Reshaping a Minibinder Against a Universal Stress Protein

The surface covered by our binder took in a long, proline-rich loop, the helix that follows it, and a separate helical stretch rich in leucine and alanine. It belongs to a universal stress protein from Hyphomicrobium, and the sequence used may represent one domain of that protein.

Target sequence: MKRMLVVVDGSVQANLALDQALEIAQALPSSEVLLLNITPAPSPWQMLRPVPRALREISERVMTLALQRAKSAGVKAEARVEPGETAEVTTRIAHEERCDHIFLPEQESTPVARALLTLAGLSAHTAASRVISLSDVPVTVIARERVRERA

We began with a minibinder of 94 residues, folded into three helices.

Starting binder: MSAKELAKEIMKKYGLEDKLNPEAEKSDSDEDYIQSQFEALYFFAKALREMKKKASEEQKKLIKELIEDLKQDVKTLDWLRRQLKALKAAEESQ

The two are predicted to dock like this:
């Protein structure tokens, strides 16, 4: 039985990652997909208050779209919404749920976010690079340039 | 003095208290809200950089704590921008 973890955030890259996992699942009997959306962990003193819409509600709407996509593909899927740091949560959930494979989008911080981190003396590492370094299962990353080539 | 108390002093000194309080939201759109929050965080980060230049070793520890919190706030705001953009695109495509 194959159990594939797909990190979902509604982006084009995440949709492509999900479609790739679903294609594999359609070819393999008794396979299933675990959909994971990761909400950011709160800061220690929360200088930024939550947006009026709850982060959980936003995550649930994104996950509803992903579940509909899996249902349309005829693939058994479950959804998880977890708070935390992307790479840590992804690898922990993959282990806990006995997933055989991780699919995730490659994302860049926005230019303004990168500028802020640079001003503060921090680097902007991608979650994908950290997942690859921490994972003990295969990791498929949908890169932005590969998405453009497929259009 | 704690990192939290230092953060409050910086926000007060630079007039950021209302800009970093979303319950007083007067923004016309989610995009305007997110932009205003990035701008406020930018000024906060700039203040930290200036303070670090002349900070004692004790003050540098507090500044490091604030930098980690700033990092989390930036990630949260960036994450939110991505989700809202994705939801808007999905709604427009039906």
């Amino acid at each position: 039985m194959k159990r594939m973890l797909v990190v979902v955030d509604g982006s084009v890259q995440a949709n492509l990652a999900l479609d790739q996992a679903l294609e594999i699942a359609q070819a393999l009997p008794s396979s299933e997909v675990l959909l994971l959306n990761i909400t950011p962990a709160p800061s220690p003193w929360q200088m930024l208050r939550p947006v009026p819409r709850a982060l959980r509600e936003i995550s649930e709407r994104v996950m509803t779209l992903a579940l509909q996509r899996a249902k349309s593909a005829g693939v058994k899927a479950e959804a998880r919404v977890e708070p935390g740091e992307t790479a840590e949560v992804t690898t922990r959930i993959a282990h806990e749920e006995r997933c055989d494979h991780i699919f995730l989008p490659e994302q860049e911080s926005t230019p303004v976010a990168r500028a802020l981190l640079t001003l503060a003396g921090l680097s902007a590492h991608t979650a994908a690079s950290r997942v690859i370094s921490l994972s003990d299962v295969p990791v498929t990353v949908i890169a932005r340039e590969r998405v453009r080539e497929r259009a | 003095m704690s990192a939290k108390e230092l953060a409050k002093e910086i926000m007060k000194k630079y007039g950021l208290e209302d800009k970093l309080n979303p319950e007083a939201e007067k923004s016309d759109s989610d995009e305007d809200y997110i932009q205003s929050q990035f701008e406020a965080l930018y000024f906060f980060a700039k203040a930290l950089r200036e303070m670090k230049k002349k900070a004692s070793e004790e003050q540098k520890k507090l500044i490091k704590e604030l930098i980690e919190d700033l990092k989390q706030d930036v990630k949260t705001l960036d994450w939110l921008r991505r989700q809202l953009k994705a939801l808007k695109a999905a709604e427009e495509s039906q």

Every structure and outcome I will describe was predicted by a model, and none should be taken as an experimental finding. In each round, a script made one or more substitutions in the parent sequence, meaning the best design up to that point, and the variant was compared with that parent.

Round 1. We start in the binder's third helix with Leu70 to Asp, which the calculation strongly disfavored. The leucine had only grazed Met47 and Ala120 of the target, yet with aspartate the model could not place the binder reliably. Both of those neighbors are nonpolar, so a likely explanation is the cost of burying a negative charge with nothing to compensate it.

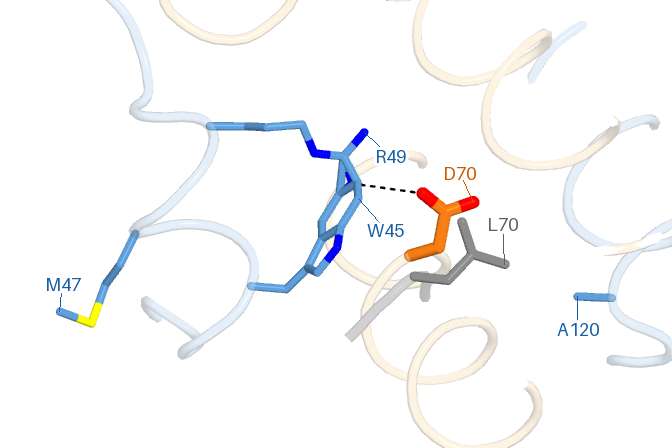
Leu70 to Asp near target Trp45, Met47, Arg49 and Ala120, with the old side chain gray, the new one orange and target residues blue, as in every close-up. The close-ups each come from a single predicted structure, whose polar contacts are dashed; the text counts only contacts that most of the models share.

Round 2. Glu65 to Asp, in the same helix, performed about as well as the parent in silico. The glutamate had brushed the target's Trp45, and the shorter aspartate rested against it. The charge was preserved and the added contact brought no evident benefit, so the parent sequence stayed as it was.

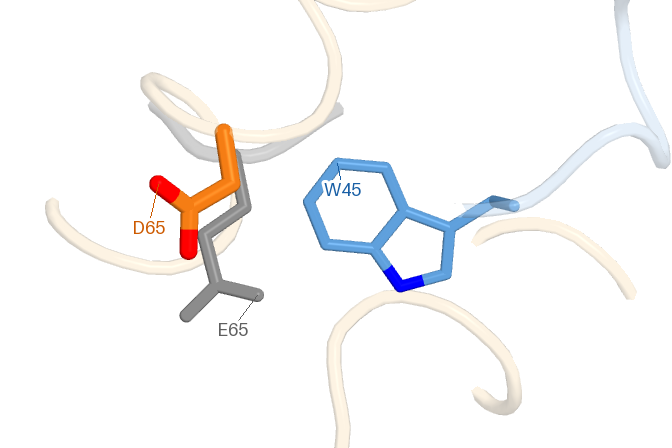
Glu65 to Asp beside target Trp45.

Round 3. In the second helix, Phe44 to Val underperformed by a wide margin. The phenylalanine had lain against the target's Met47, and without it no dependable binding arrangement emerged. Methionine packs well on aromatic rings, and valine was probably too short to supply a comparable surface.

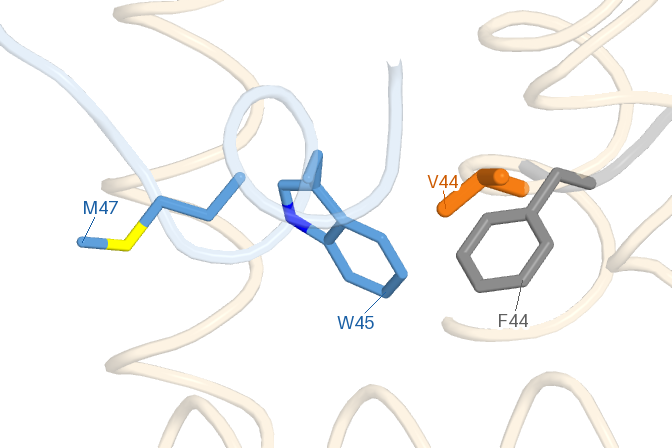
Phe44 to Val near target Trp45 and Met47.

Round 4. At the same position, Phe44 to Ile was also heavily disfavored, and the complex again could not be modelled with confidence. Taken with the valine, this suggested that hydrophobic character alone was insufficient beside the target's Met47. The ring's size and flat face may have mattered, although both replacements also branch close to the backbone, which suits a helix less well.

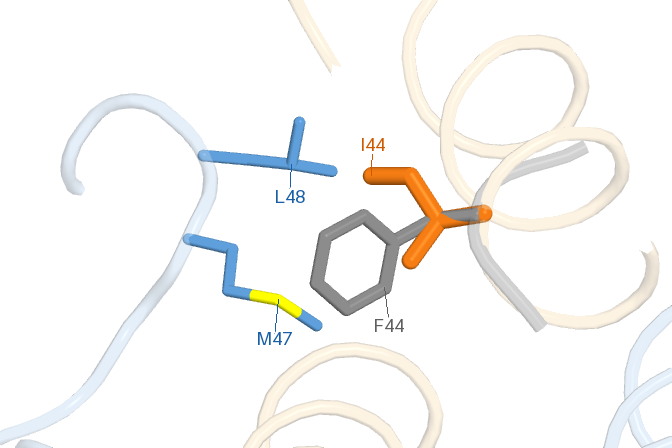
Phe44 to Ile near target Met47 and Leu48.

Round 5. Asp69 to Asn, in the third helix, outperformed the parent in silico. The aspartate had hydrogen-bonded to target Ser43 and leaned on Trp45 and Met47. Asparagine kept the Trp45 contact and formed a hydrogen bond to that residue's backbone instead. Nearby, binder Met11 reached target Met47 and binder Pro22 reached Gln46 and Met47, while binder Trp79 lost touch with target Leu55. A neutral amide can donate as well as accept hydrogen bonds, and it plausibly sat more comfortably than a charge against this greasy loop. Asn69 was carried forward.

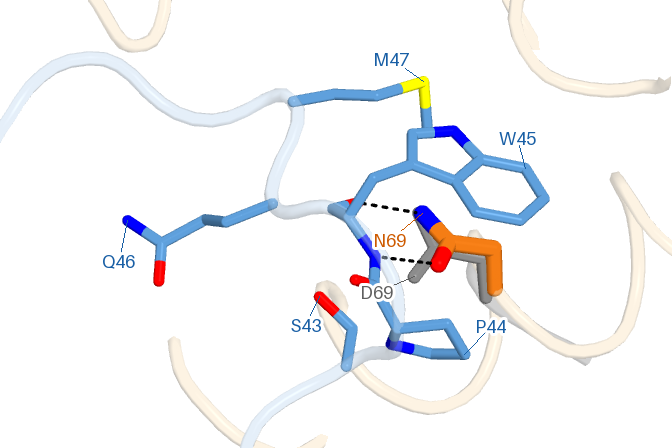
Asp69 to Asn beside target Ser43, Pro44, Trp45, Gln46 and Met47.

Round 6. The calculation disfavored Leu20 to Trp, in the loop between the binder's first two helices. The leucine had contacted target Met47, and tryptophan kept that contact, added Leu48 and hydrogen-bonded to the Met47 backbone. However, binder Asn21 lost its backbone hydrogen bond to Met47, and binder Met11 came away from the same residue. The bulky ring may have made its own contacts at its neighbors' expense.

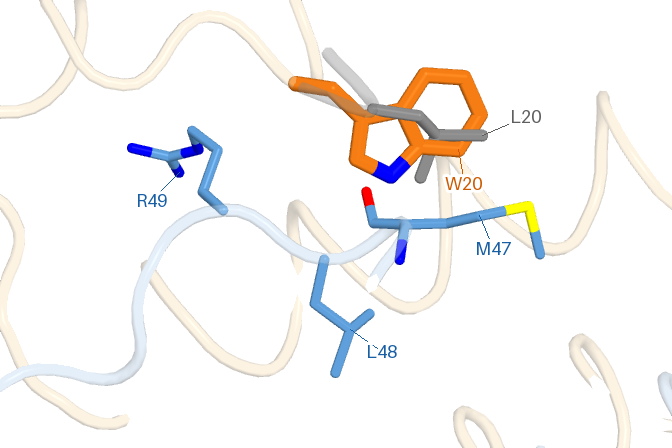
Leu20 to Trp near target Met47, Leu48 and Arg49.

Round 7. Changing the binder's Arg49 to Lys, in the second helix, left the prediction essentially level. Both side chains lay against the target's Leu119, presumably through the hydrocarbon stem that each carries beneath its positive charge. A few contacts shifted along the third helix, and the parent kept its arginine.

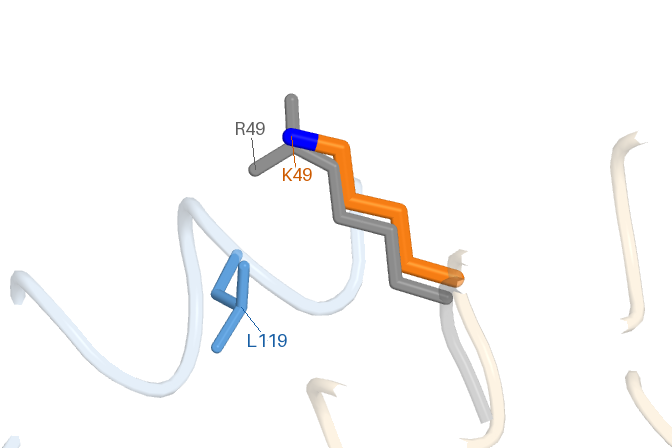
Binder Arg49 to Lys beside target Leu119.

Round 8. Near the start of the first helix, Ala3 to Asn fell far below the parent in silico. Alanine had sat against the target's Trp45, whereas the variant had no trustworthy placement on the target. A methyl group fits easily against an indole ring. The larger, polar asparagine may have crowded that fit, and it is also a poorer helix former.

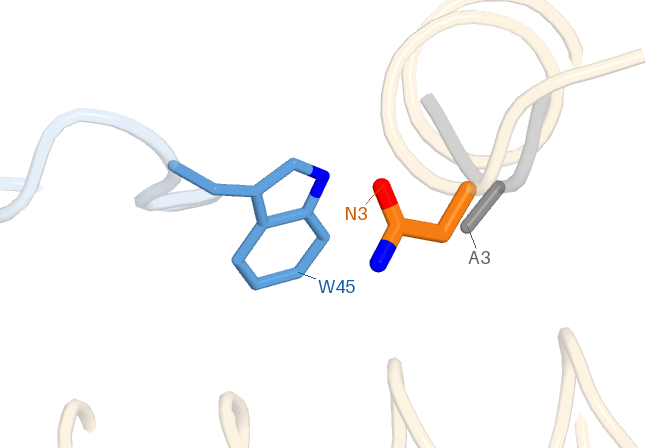
Ala3 to Asn beside target Trp45.

Round 9. Tyr33 to Met, in the second helix, underperformed the parent. The tyrosine had stretched along target Arg49, Pro50, Val51 and Pro52 and made a hydrogen bond to the Arg49 backbone. Methionine held no lasting contact with the target. Binder Asn21 picked up hydrogen bonds to the target loop, but apparently these could not replace a broad ring with a polar tip.

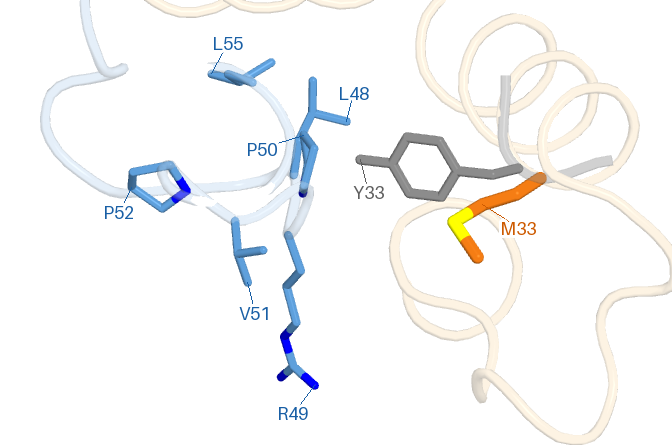
Tyr33 to Met near target Leu48, Arg49, Pro50, Val51, Pro52 and Leu55.

Round 10. Three substitutions came together, Ile34 to Pro, Phe38 to Ile and Asn69 to Lys, and the calculation strongly disfavored the set. In the parent, Ile34 had touched target Leu55, Phe38 had covered Val112 and Ala113, and Asn69 had bonded to the Trp45 backbone. The variant gave no reliable complex. Proline can break a helix, isoleucine removed a ring, and lysine put a charge back at position 69, so any of them could have contributed.

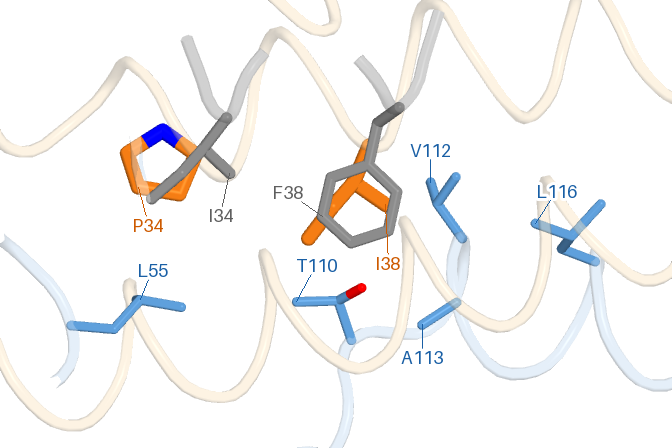
Phe38 to Ile and Ile34 to Pro, with target Leu55, Thr110, Val112, Ala113 and Leu116.

Round 11. With Gln72 to Glu, in the third helix, the design underperformed severely. Glutamine had hydrogen-bonded to the backbone of target Ala41 and nestled against Ala41 and Ser43. Glutamate lost these contacts and merely skimmed the target's Glu85, while the binder's loop lost its hold on Gln46 and Met47. The two side chains have nearly the same shape, which pointed to the missing hydrogen-bond donor or the new charge as the cause.

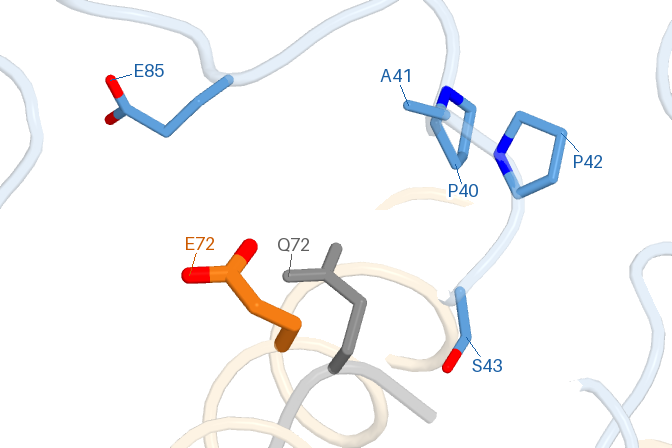
Gln72 to Glu near target Pro40, Ala41, Pro42, Ser43 and Glu85.

Round 12. Back in the binder's loop, Asn21 to Tyr was favored by the calculation. Asparagine had made a backbone-to-backbone hydrogen bond with target Met47, and tyrosine instead laid its side chain against Met47 and Leu48. Binder Asp30 gained a salt bridge to target Arg53, though it also approached the like-charged Glu57, and binder Met11 and Pro22 left Met47. Covering nonpolar loop residues with a ring may have outweighed those costs. Tyr21 joined Asn69 in the parent sequence.

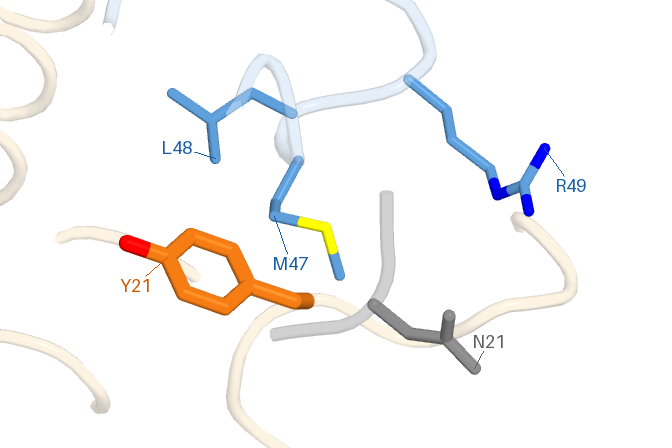
Asn21 to Tyr near target Met47, Leu48 and Arg49.

Round 13. Arg81 to Leu, in the third helix, was markedly disfavored. Arginine had only glancing contact with target Thr110 and Val112, and leucine settled more closely on Thr110, so the local contacts did not explain the result. The losses were distant: binder Lys4 left target Trp45, binder Glu25 left Pro50, and the salt bridge from binder Asp30 to Arg53 disappeared.

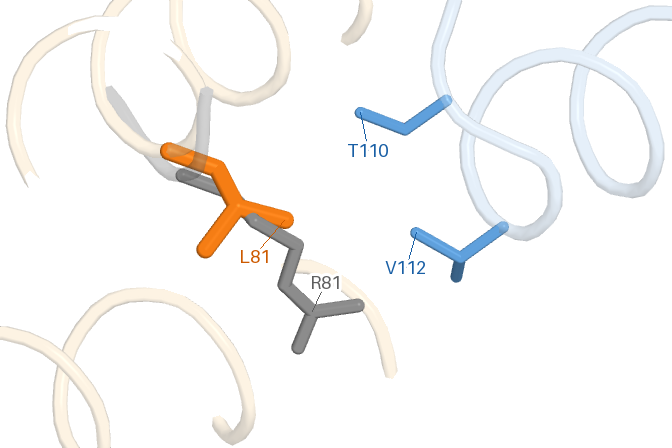
Arg81 to Leu near target Thr110 and Val112.

Round 14. The combination of Tyr21 to Asp, Tyr33 to Leu and Thr76 to Ile underperformed badly in silico. Aspartate gave up the contacts of Tyr21 with target Met47 and Leu48. Leu33 touched Val51 where the tyrosine had touched Leu48 and Pro50, and Ile76 kept Pro40 but lost Val51. Removing both rings from the target loop was a plausible cause, consistent with rounds 9 and 12, but the individual effects could not be separated.

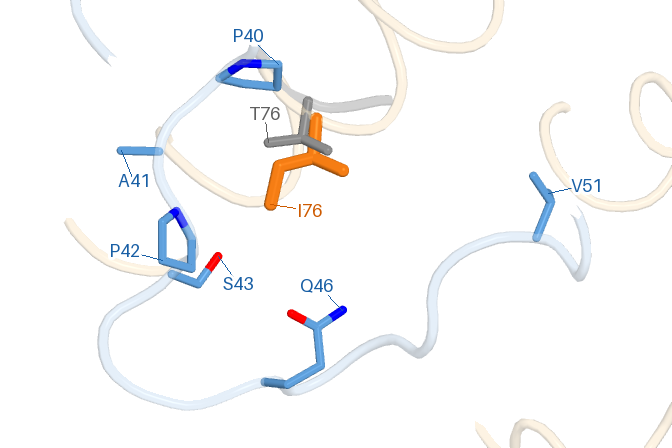
Thr76 to Ile with target Pro40, Ala41, Pro42, Ser43, Gln46 and Val51.

Round 15. Next came Pro22 to Gln, Leu66 to Phe and Lys71 to Arg, which together were strongly disfavored. Pro22 had lightly touched target Arg49, Leu66 had rested on Trp45, and Lys71 had lain along Leu122. The model found no convincing way to seat this variant. Phenylalanine might have crowded Trp45, or losing proline might have loosened the binder's loop, but neither idea was tested alone.

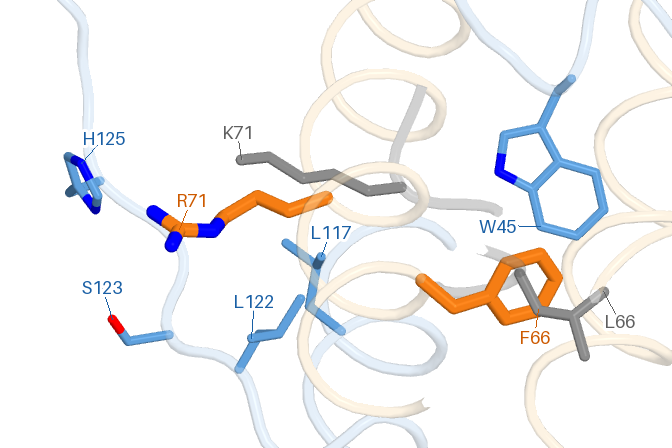
Lys71 to Arg and Leu66 to Phe, with target Trp45, Leu117, Leu122, Ser123 and His125.

Round 16. A variant carrying Tyr21 to Ile, Glu25 to Ile and Lys71 to Val underperformed its parent. Ile21 made no persistent contact with the target, and Ile25 traded Pro50 for a faint touch on Ala54. Val71 kept target Leu122 and added Leu117, although binder Val74 lost that same leucine. All three new side chains were hydrophobic, yet the target's Met47 and Leu48 had lost their tyrosine partner, which may have been the greater effect.

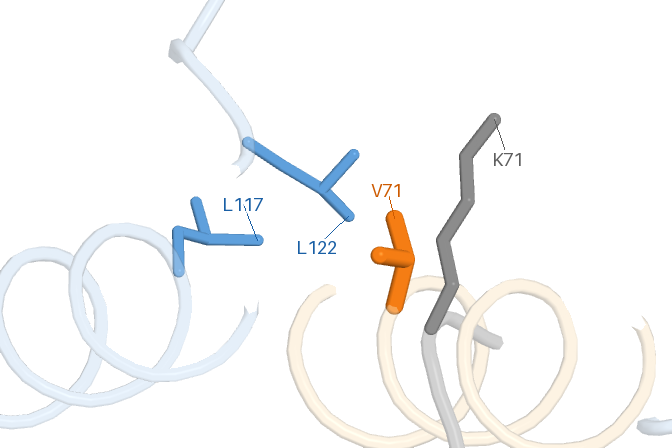
Lys71 to Val beside target Leu117 and Leu122.

Round 17. Leu66 to Ile, Leu70 to Tyr and Arg81 to Leu, all in the third helix, together outperformed the parent in silico. Ile66 stayed on target Trp45, and Leu81 lay against Thr110. Where Leu70 had scarcely reached target Ala120, tyrosine packed against Leu116 and Ala120 and hydrogen-bonded to the Leu116 backbone. Binder Tyr21 also gained a backbone hydrogen bond with Met47 while releasing Leu48. Tyr70 was an attractive explanation, since it added nonpolar bulk where aspartate had fared poorly, but it was never isolated. Leu81 alone had been strongly disfavored, so its effect seemed to depend on context. All three were carried forward.

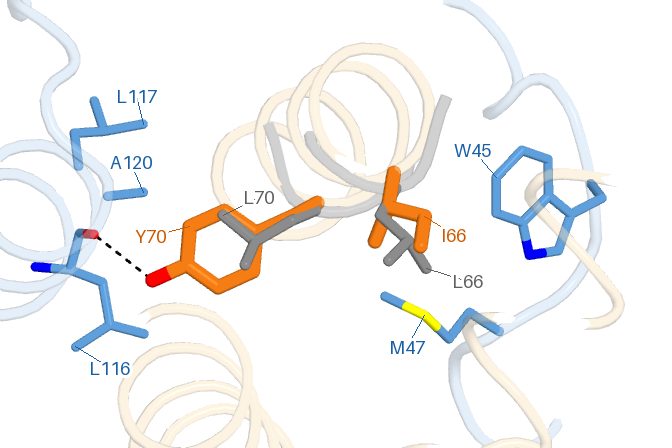
Leu70 to Tyr and Leu66 to Ile, with target Trp45, Met47, Leu116, Leu117 and Ala120.

Round 18. The calculation came down heavily against Ile34 to Phe, Asn69 to Asp and Arg82 to Leu in combination. Phe34 contacted target Val51 in place of Leu55. Asp69 returned to its hydrogen bond with Ser43 and gave up the one to the Trp45 backbone, while Leu82 kept Thr110 but lost the arginine's hydrogen bond to Gln107. Reversing the substitution of round 5 probably contributed, though the other two may have as well.

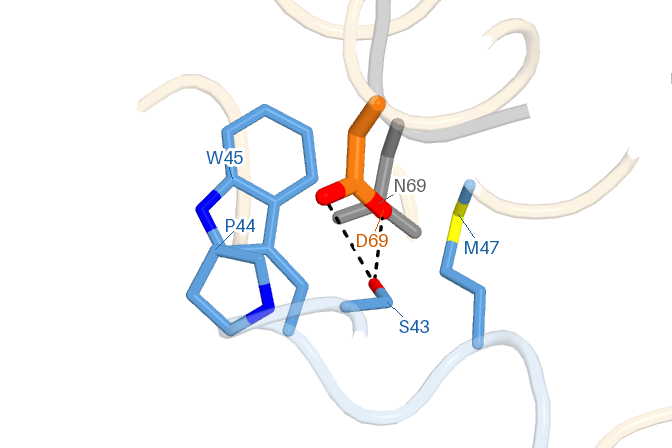
Asn69 to Asp beside target Ser43, Pro44, Trp45 and Met47.

The best design overall was therefore the one from round 17, carrying Asn21 to Tyr, Leu66 to Ile, Asp69 to Asn, Leu70 to Tyr and Arg81 to Leu. It far outperformed the starting binder in silico, and its interface was predicted with confidence.

Final binder: MSAKELAKEIMKKYGLEDKLYPEAEKSDSDEDYIQSQFEALYFFAKALREMKKKASEEQKKLIKEIIENYKQDVKTLDWLLRQLKALKAAEESQ

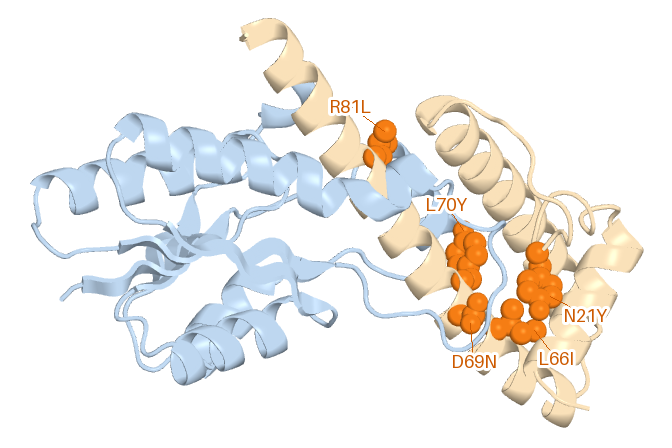
The whole final complex, with the target pale blue, the binder pale orange and the side chains that differ from the start as orange spheres.

So what did this target want? Along its long loop, the predictions favored aromatic cover: binder Phe44 and Tyr21 at Met47, and Tyr33 across Arg49 to Pro52. They favored a small alanine at binder position 3, against the target's Trp45, and neutral amides at positions 69 and 72, bonding to the backbones of Trp45 and Ala41.

On the target's leucine-rich helix, the preferred model placed binder Phe38, Tyr42, Tyr70 and Val74 over the surface from Val112 to Ala120. Binder Trp79 and Arg82 added hydrogen bonds to the target's Ile38 backbone and Gln107. None of these residues was tested alone, so their individual worth was less certain.

The predictions went against acidic side chains at binder positions 69, 70 and 72, aliphatic replacements for the rings at 33 and 44, asparagine at 3 and tryptophan at 20. Conservative exchanges at 49 and 65 made little difference. Overall, the calculation favored well-fitted rings on the target's nonpolar side chains and uncharged hydrogen-bonding groups at its exposed backbone, provided the neighboring contacts were largely preserved.